# Redesigning a nanobody loop by loop: predicted effects of mutations at one interface

The target is a dinitrogenase iron-molybdenum cofactor biosynthesis domain-containing protein from bacteria.

Target sequence, residues counted from the first one shown: MKIAVPLFGDRVSPHFGASSRILVIEALEGRMIHRGILHTGRGDGWQLARHLAALEIDVLVCNGIQRKHKEWLRHRGIEVLDNRRGAAEDLVTAFIISGR

Starting nanobody, counted the same way and not by an antibody scheme: QVQLVESGGGLVQAGGSLRLSCAASGFTFPINFMYWYRQAPGKEREWVAAIRTSNGRTEYADSVKGRFTISRDNAKNTVYLQMNSLKPEDTAVYYCYVLEGGNYWGQGTQVTVSA

Co-folded model of the target and the binder:
């Protein structure tokens, strides 16, 4: 399972489309097996969304996200967990443990 | 040992073309996705293109869409990046990347586009 978080520093970005960096974590059987930080480059929320889809992200953990981007991602099978705040790795760890 | 080797970089005038290759070896599992990233001087490494090797599905960053084409040769575990209508802004080190069972980067190949 691949989980992504748009970053601002080490925290969840306040706005999905404003981030050009993503934390990507692969989890297997409730355990983090590796992580990386990938850069989308200059663009808008659509470029970030296409990059996430191209990485085959299963779950996006984010804070603010425009409805149009959320629906586009959900249509492509990406679960969107929005309105999340805090340290990005803590949020992913919590999700891996609890599924929320 | 896992290895990604890029080749095909060089110096070209604006409007020209180059074809990059990335050969993958040493993986003990099928590679399902391959990616190109690039890093210009003084900038962050950024996504360029992606391909799903099983069915050939592709995606591109906006800055290269319509000019670059990613393709594959599954028999050789190799992907290609055909770069047309090159601009000085495309000057960068181009990296091949695999995100399966770890984060695997190639050494990069330099592309320089002169005005």
């Amino acid at each position: 399972m691949k989980i992504a978080v748009p970053l601002f520093g080490d925290r969840v970005s306040p706005h999905f489309g404003a981030s050009s960096r993503i934390l990507v974590i692969e989890a297997l059987e409730g355990r983090m097996i590796h992580r990386g930080i990938l850069h989308t480059g200059r663009g808008d929320g659509w470029q970030l969304a296409r990059h996430l889809a191209a990485l085959e992200i299963d779950v996006l953990v984010c804070n603010g996200i425009q409805r149009k981007h959320k629906e586009w991602l959900r249509h492509r099978g990406i679960e969107v967990l929005d309105n999340r705040r805090g340290a990005a790795e803590d949020l992913v760890t919590a999700f891996i443990i609890s599924g929320r | 040992q896992v290895q990604l080797v890029e080749s095909g970089g060089g110096l070209v005038q604006a409007g020209g073309s180059l074809r990059l290759s990335c050969a993958a070896s040493g993986f003990t599992f099928p590679i399902n996705f391959m990616y190109w990233y690039r890093q210009a001087p003084g900038k962050e490494r950024e996504w360029v293109a992606a391909i799903r090797t099983s069915n050939g599905r592709t995606e591109y960053a906006d800055s290269v869409k319509g000019r670059f084409t990613i393709s594959r040769d599954n028999a050789k575990n190799t992907v290609y990046l055909q770069m047309n209508s090159l601009k000085p802004e495309d000057t960068a080190v181009y990296y091949c990347y695999v995100l399966e069972g770890g984060n695997y980067w190639g050494q990069g190949t330099q592309v320089t586009v002169s005005a």

The structures and binding effects described here all come from computation; none has been measured.

## F33N

What happens when the binder's F33, in CDR1, becomes asparagine? The phenylalanine rests against E56, an acidic loop residue of the target.

Result: the variant comes out ahead in the prediction, and F33N joins the working design. N33 still sits against E56 and now hydrogen-bonds to it. A likely reason is polarity: an amide can satisfy a charged carboxylate in a way that a greasy ring cannot.

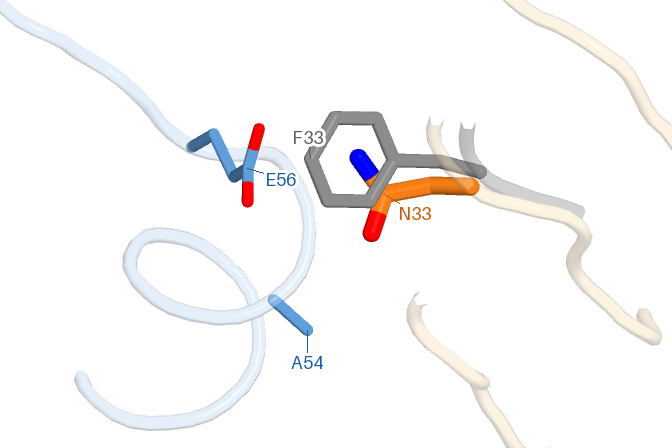
Close-up of F33N near the target's A54 and E56, with the old side chain in gray, the new one in orange and the target's residues in blue. Dashes in these pictures mark polar contacts in a single prediction; the description keeps to bonds found in a majority of the models.

## L99Y with G101Y

Can two tyrosines serve in CDR3? The binder's L99 lies against the target's K2, while G101 makes a backbone hydrogen bond to H34.

Result: the modelled interaction gets much weaker, and the working design keeps L99 and G101. Yet the contacts look richer. Y99 reaches K2, V24 and H34 and hydrogen-bonds to the backbone of V24 and E26, and Y101 keeps the bond to H34 while lying against it. The contacts don't explain the loss, and the pair doesn't show which tyrosine is responsible.

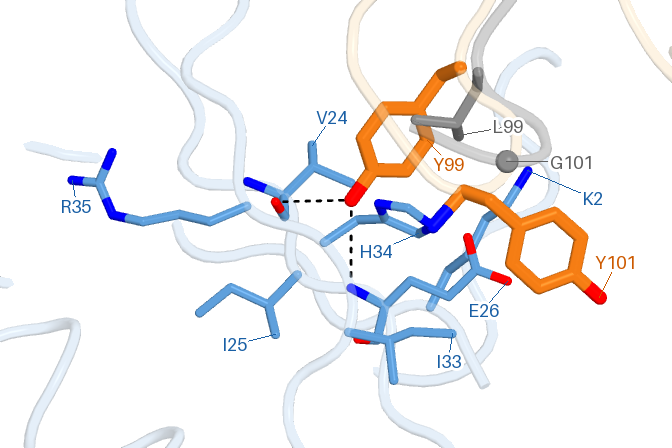
Close-up of L99Y and G101Y near the target's K2, V24, E26 and H34.

## N32R with G101Y

What if G101Y is paired instead with an arginine in CDR1? The binder's N32 has no steady contact with the target, and G101 still makes its backbone bond to H34.

Result: this variant scores above the working design, so both mutations are carried forward. R32 forms a salt bridge with the target's E56, and the backbone bond of residue 101 moves from H34 to E26. Opposite charges meeting at E56 probably help, though the share owed to each mutation is unknown.

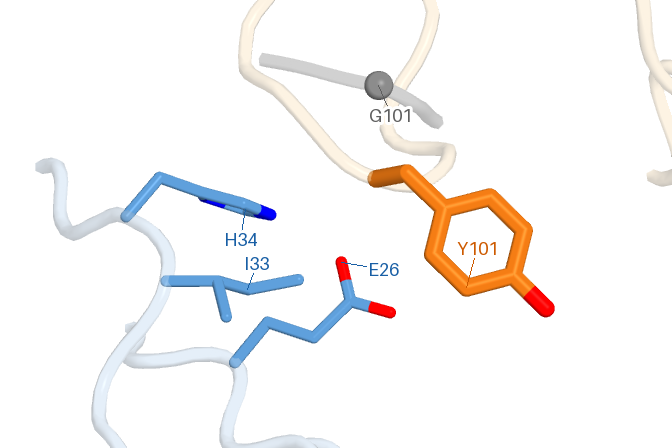
Close-up of G101Y near the target's E26, I33 and H34.

## Y35L with E100Q

Does the binder need its tyrosine at 35? Y35 lies over A54 and L55 of the target and hydrogen-bonds to the backbone of A54. The second mutation is in CDR3, where E100 only grazes E26.

Result: the predicted effect is positive, and the pair enters the working design. L35 keeps its contact with A54 and L55, and N33 picks up a hydrogen bond to the backbone of A54. Q100 grazes E26 as before, but without a negative charge facing another, which may help. Neither mutation has been separated from the other.

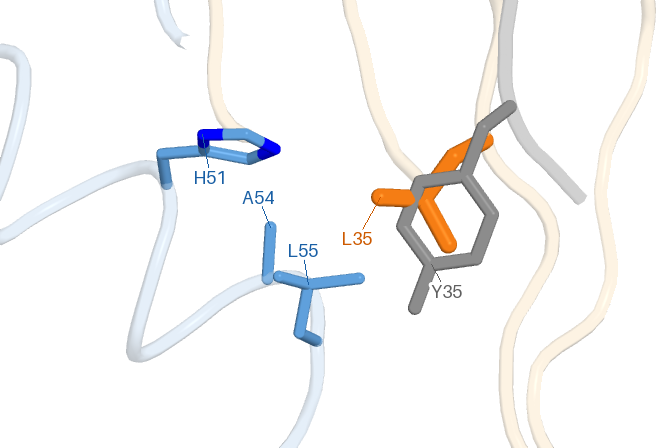
Close-up of Y35L near the target's H51, A54 and L55.

## E59I with Y97F

Can these two positions give up their polar groups? The binder's E59, in CDR2, lies against the target's R50 and A54. Y97, in CDR3, rests on L38.

Result: the variant comes out behind, and the working design is unchanged. I59 and F97 touch the same target residues as before, but the framework residue W47 loses its backbone pairing with H39. One possible reason is that isoleucine removes a negative charge beside the basic R50. The two mutations can't be told apart here.

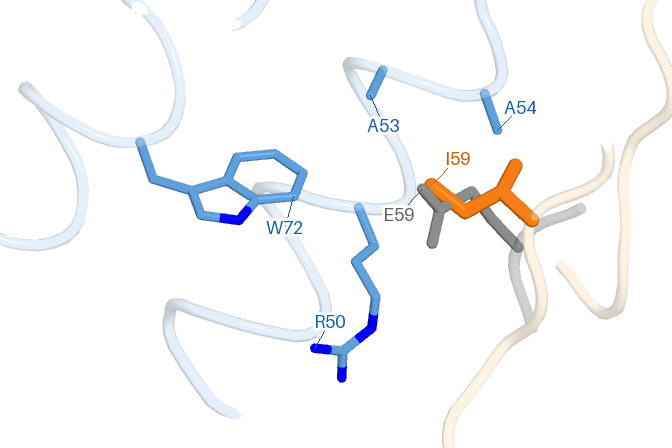
Close-up of E59I near the target's R50, A53, A54 and W72.

## L35V with Y101H

How much does a slightly shorter side chain matter at 35? The binder's L35 lies against the target's A54 and L55, and Y101 makes a backbone hydrogen bond to E26.

Result: computed to be strongly unfavorable, this pair is dropped. V35 hardly reaches A54 or L55, and the salt bridge between R32 and E56 disappears. H101 keeps the backbone bond to E26 and adds one to H34. Valine's smaller size may leave the contact underfilled, but histidine could also contribute.

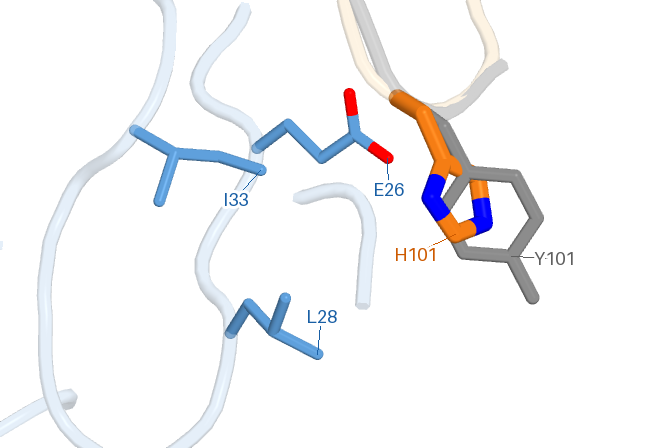
Close-up of Y101H near the target's E26, L28 and I33.

## R57N

Is it useful to remove a charge that faces a like charge? The binder's R57, in CDR2, sits close to R76 on a target helix.

Result: the prediction puts this variant level with the working design, which keeps R57. N57 makes no steady contact with the target. The repulsion removed was probably too weak to matter much.

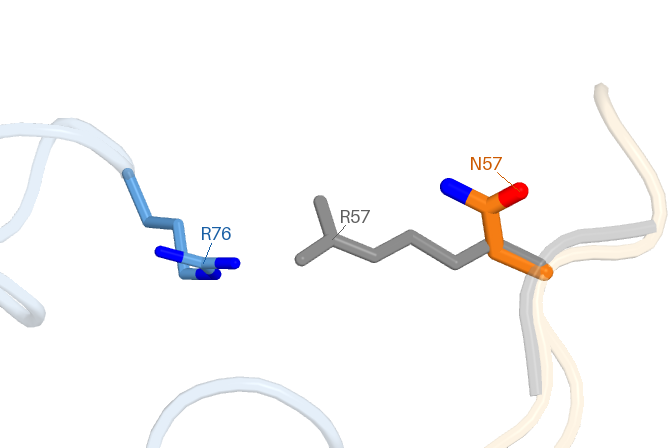
Close-up of R57N near the target's R76.

## N33Y with L99Q

Could a larger residue at 33 and a polar one at 99 do better? The binder's N33 touches E56 and hydrogen-bonds to the backbone of A54. L99 lies against K2 and H34 and makes a backbone bond to K2.

Result: the variant scores below the working design and is set aside. Y33 hydrogen-bonds to K2 and lies against L55 and E56, but the bond to A54 is gone. Q99 keeps its backbone bond and touches K2 and V24. Contacts of L35 and W47 with A54 are also lost, perhaps because the bulkier tyrosine disturbs its neighbors.

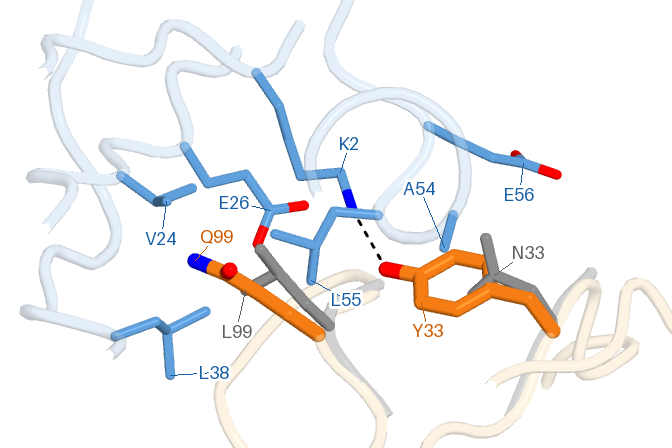
Close-up of N33Y and L99Q near the target's K2, V24, A54, L55 and E56.

## L35V

What does valine do at 35 on its own? The residue it replaces, the binder's L35, covers the target's A54 and L55.

Result: the modelled interaction again gets much weaker, and leucine stays. V35 barely meets A54 and L55, R32 loses its salt bridge with E56, and W47 loses its backbone pairing with H39. Valine is smaller than leucine, which probably costs contact here. This mutation alone is enough for a large predicted loss, so the earlier pair says little about Y101H.

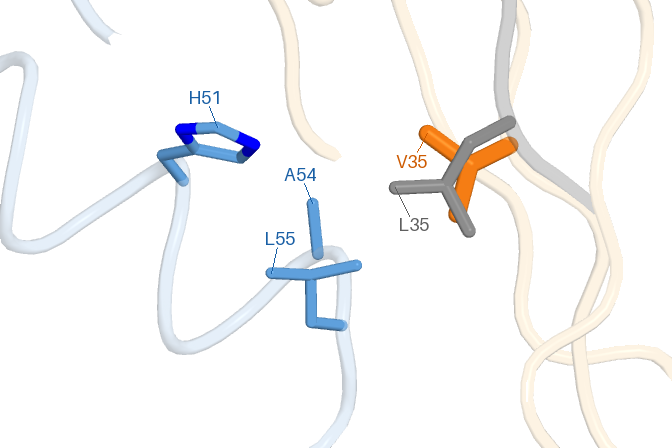
Close-up of L35V near the target's H51, A54 and L55.

## R52K with Y97S

Will lysine replace arginine, and serine tyrosine? The binder's R52, in CDR2, forms a salt bridge with the target's E56, and Y97 rests on L38.

Result: the predicted effect is negative, and neither mutation is kept. K52 only skims E56, and S97 has no steady contact. L99 moves onto L38, while L35 loses its hold on A54 and L55. Serine is probably too small and polar to replace the ring against L38, although R52K may share the blame.

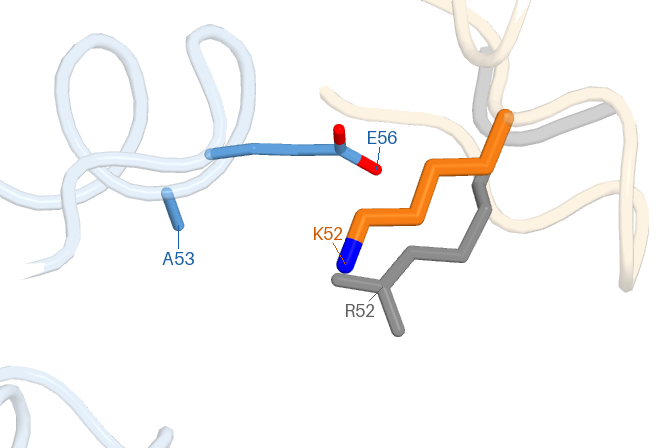
Close-up of R52K near the target's A53 and E56.

## L35V with L99T

Does a change at 99 alter the picture for valine at 35? In the binder, L35 covers the target's A54 and L55, while L99 touches K2 and H34 and makes a backbone bond to K2.

Result: the variant falls far behind in the prediction, and both leucines remain. V35 again makes only slight contact, and T99 keeps the backbone bond but loses its side-chain contacts. The loss at 35 was already seen alone, so the effect of the smaller, more polar threonine stays open.

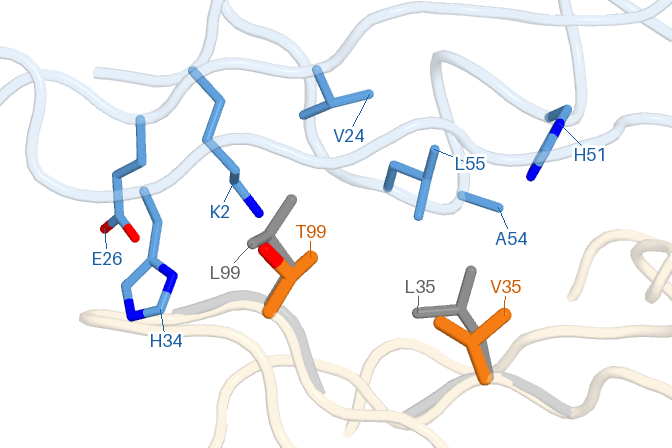
Close-up of L35V and L99T near the target's K2, H34, A54 and L55.

## L99D with N103Y

What do an acid and a large ring do in CDR3? The binder's L99 touches K2 and H34, and N103 lies against H34.

Result: this pair is computed to be highly unfavorable and goes no further. Y103 gains many contacts, with hydrogen bonds to the backbone of V24, H34, R35 and G36. D99 keeps its backbone bond to K2 but brings a negative charge near the target's E26. That repulsion may outweigh the gains, though the mutations were not separated.

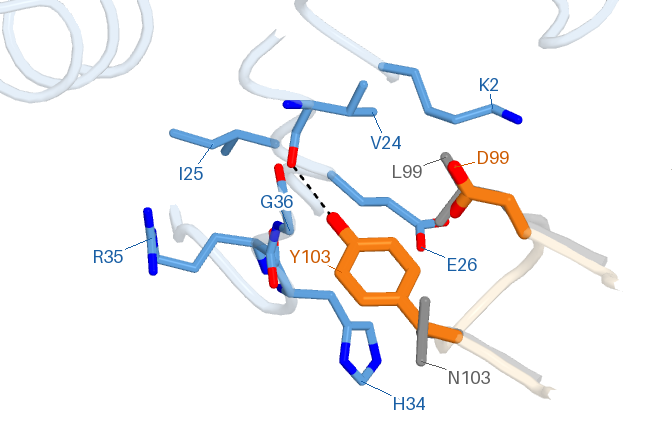
Close-up of L99D and N103Y near the target's K2, V24, E26, H34, R35 and G36.

## R52D with N103S

Can the charge at 52 be reversed? The binder's R52 forms a salt bridge with the target's E56, and N103 lies against H34.

Result: the variant ends up about even with the working design, which is retained. D52 now places like charge near E56, and S103 still touches H34. R32, which also pairs with E56, may soften the loss.

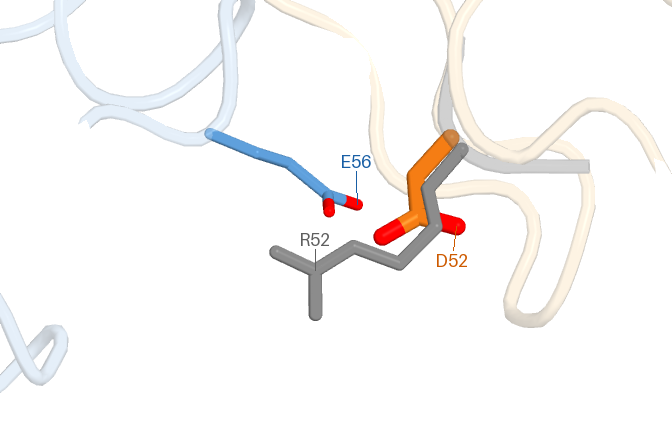
Close-up of R52D near the target's E56.

## R52T with L99F

What if 52 loses its charge while 99 gains a ring? As before, the binder's R52 pairs with E56, and L99 lies against K2 and H34.

Result: there is little to choose between this variant and the working design, so nothing changes. T52 just brushes E56. F99 keeps the backbone bond to K2 and spreads over K2, V24, I25 and E26. The larger aromatic surface may offset the lost salt bridge, or neither change may matter much.

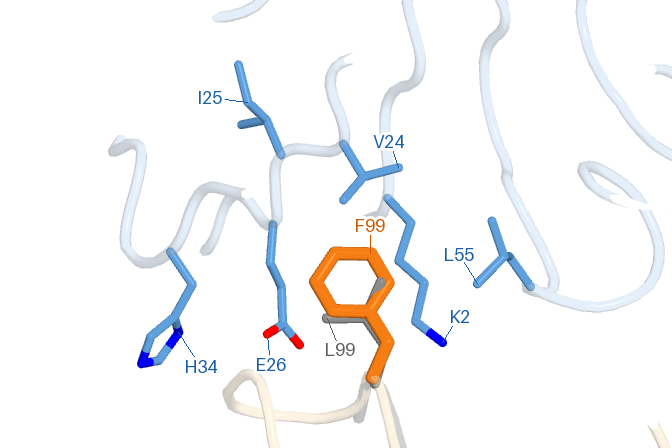
Close-up of L99F near the target's K2, V24, I25 and E26.

## Y97I with L99S

Does 97 need an aromatic ring, and 99 a greasy side chain? The binder's Y97 rests on the target's L38, and L99 touches K2 and H34.

Result: the prediction places this variant below the working design, and both mutations are left out. I97 scarcely touches L38. S99 gains a side-chain hydrogen bond to K2 but loses its contact with H34. Reduced nonpolar contact is a likely cause, shared in unknown parts.

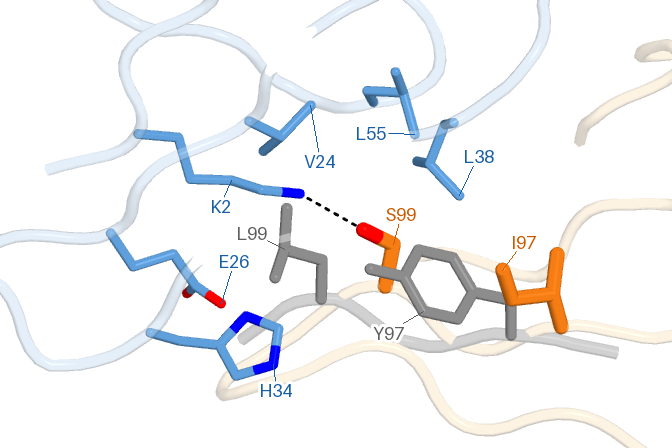
Close-up of Y97I and L99S near the target's K2, H34 and L38.

## L35Q with N103D

Can 35 be polar? The binder's L35 covers the target's A54 and L55, and N103 lies against H34.

Result: the modelled interaction is far weaker, and the working design stands. The model gives no reliable placement for this variant, so there are no new contacts to read. Glutamine's polar amide probably suits the nonpolar A54 and L55 poorly, but N103D could also contribute.

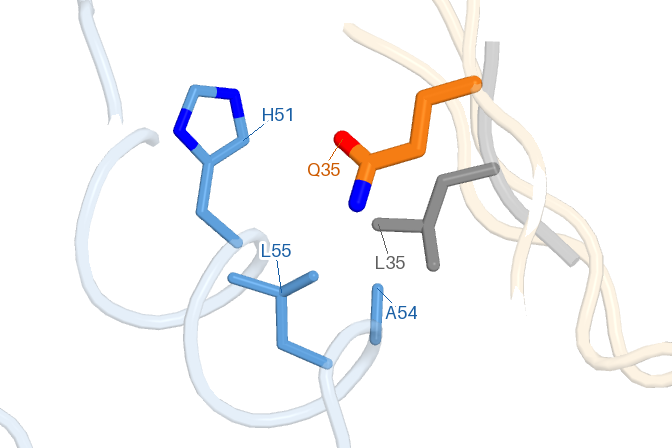
Close-up of L35Q near the target's H51, A54 and L55.

## N103S

How does serine fare at 103 by itself? The binder's N103 lies against the target's H34.

Result: the predicted effect is close to nil, and asparagine is kept. S103 still touches H34 and now hydrogen-bonds to it. Both side chains are small and polar, which may be why they are interchangeable. It also suggests that R52D, tested earlier beside this mutation, costs little.

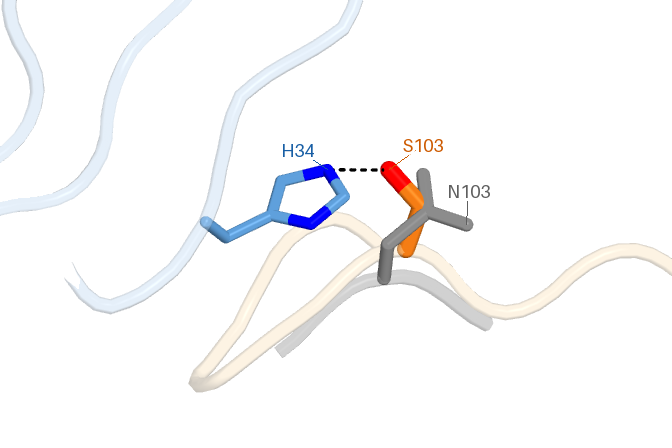
Close-up of N103S near the target's H34.

## G102P

Can proline stand in for a CDR3 glycine? The binder's G102 makes a backbone hydrogen bond to the target's E26.

Result: the variant comes out far behind, and glycine remains. No trustworthy pose emerges, so the fate of that bond can't be read. Proline is much more rigid than glycine, and the loop probably can't take the shape it needs.

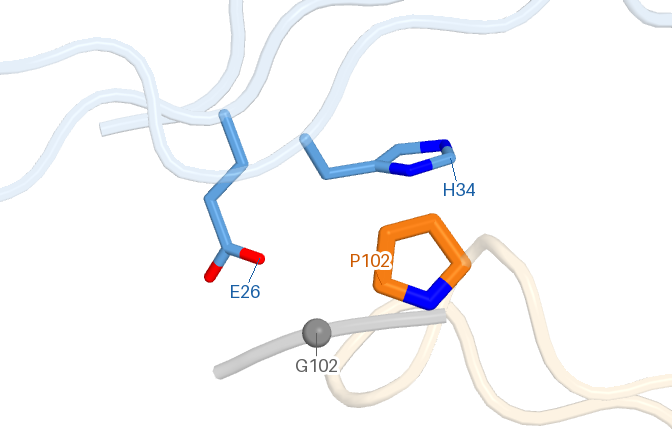
Close-up of G102P near the target's E26 and H34, with the variant laid onto the earlier design's pose.

## The final design

The best design carries N32R, F33N, Y35L, E100Q and G101Y, and is predicted to bind far better than the start.

Final sequence: QVQLVESGGGLVQAGGSLRLSCAASGFTFPIRNMLWYRQAPGKEREWVAAIRTSNGRTEYADSVKGRFTISRDNAKNTVYLQMNSLKPEDTAVYYCYVLQYGNYWGQGTQVTVSA

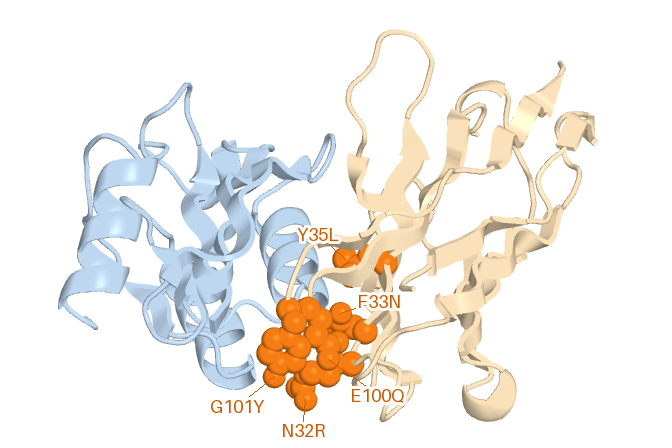
The whole final complex, with the target in pale blue, the binder in pale orange and the side chains that differ from the start as orange spheres.

## What this target wants from a binder

The predictions favor a leucine at 35, filling the space against the target's A54 and L55. Valine alone is costly there, and glutamine did badly in a pair. Beside it, they favor a small polar asparagine at 33, near E56 and the backbone of A54. Arginine at 32 suits the acidic E56, though it was tried only with G101Y. With R32 present, position 52 appears tolerant.

In CDR3, the predictions favor glycine over proline at 102, and small polar residues at 103. At 99, leucine is the safest choice; phenylalanine held level in a pair, while tyrosine and the polar replacements all belonged to losing pairs. Tyrosine at 97, against L38, also looks worth keeping, but each of its replacements came with another mutation.

What to avoid is a shortened or polar side chain at 35, a rigid residue at 102 and, more tentatively, negative charge near E26. Extra contacts alone are no guide: two of the variants richest in new CDR3 contacts were predicted to be far worse.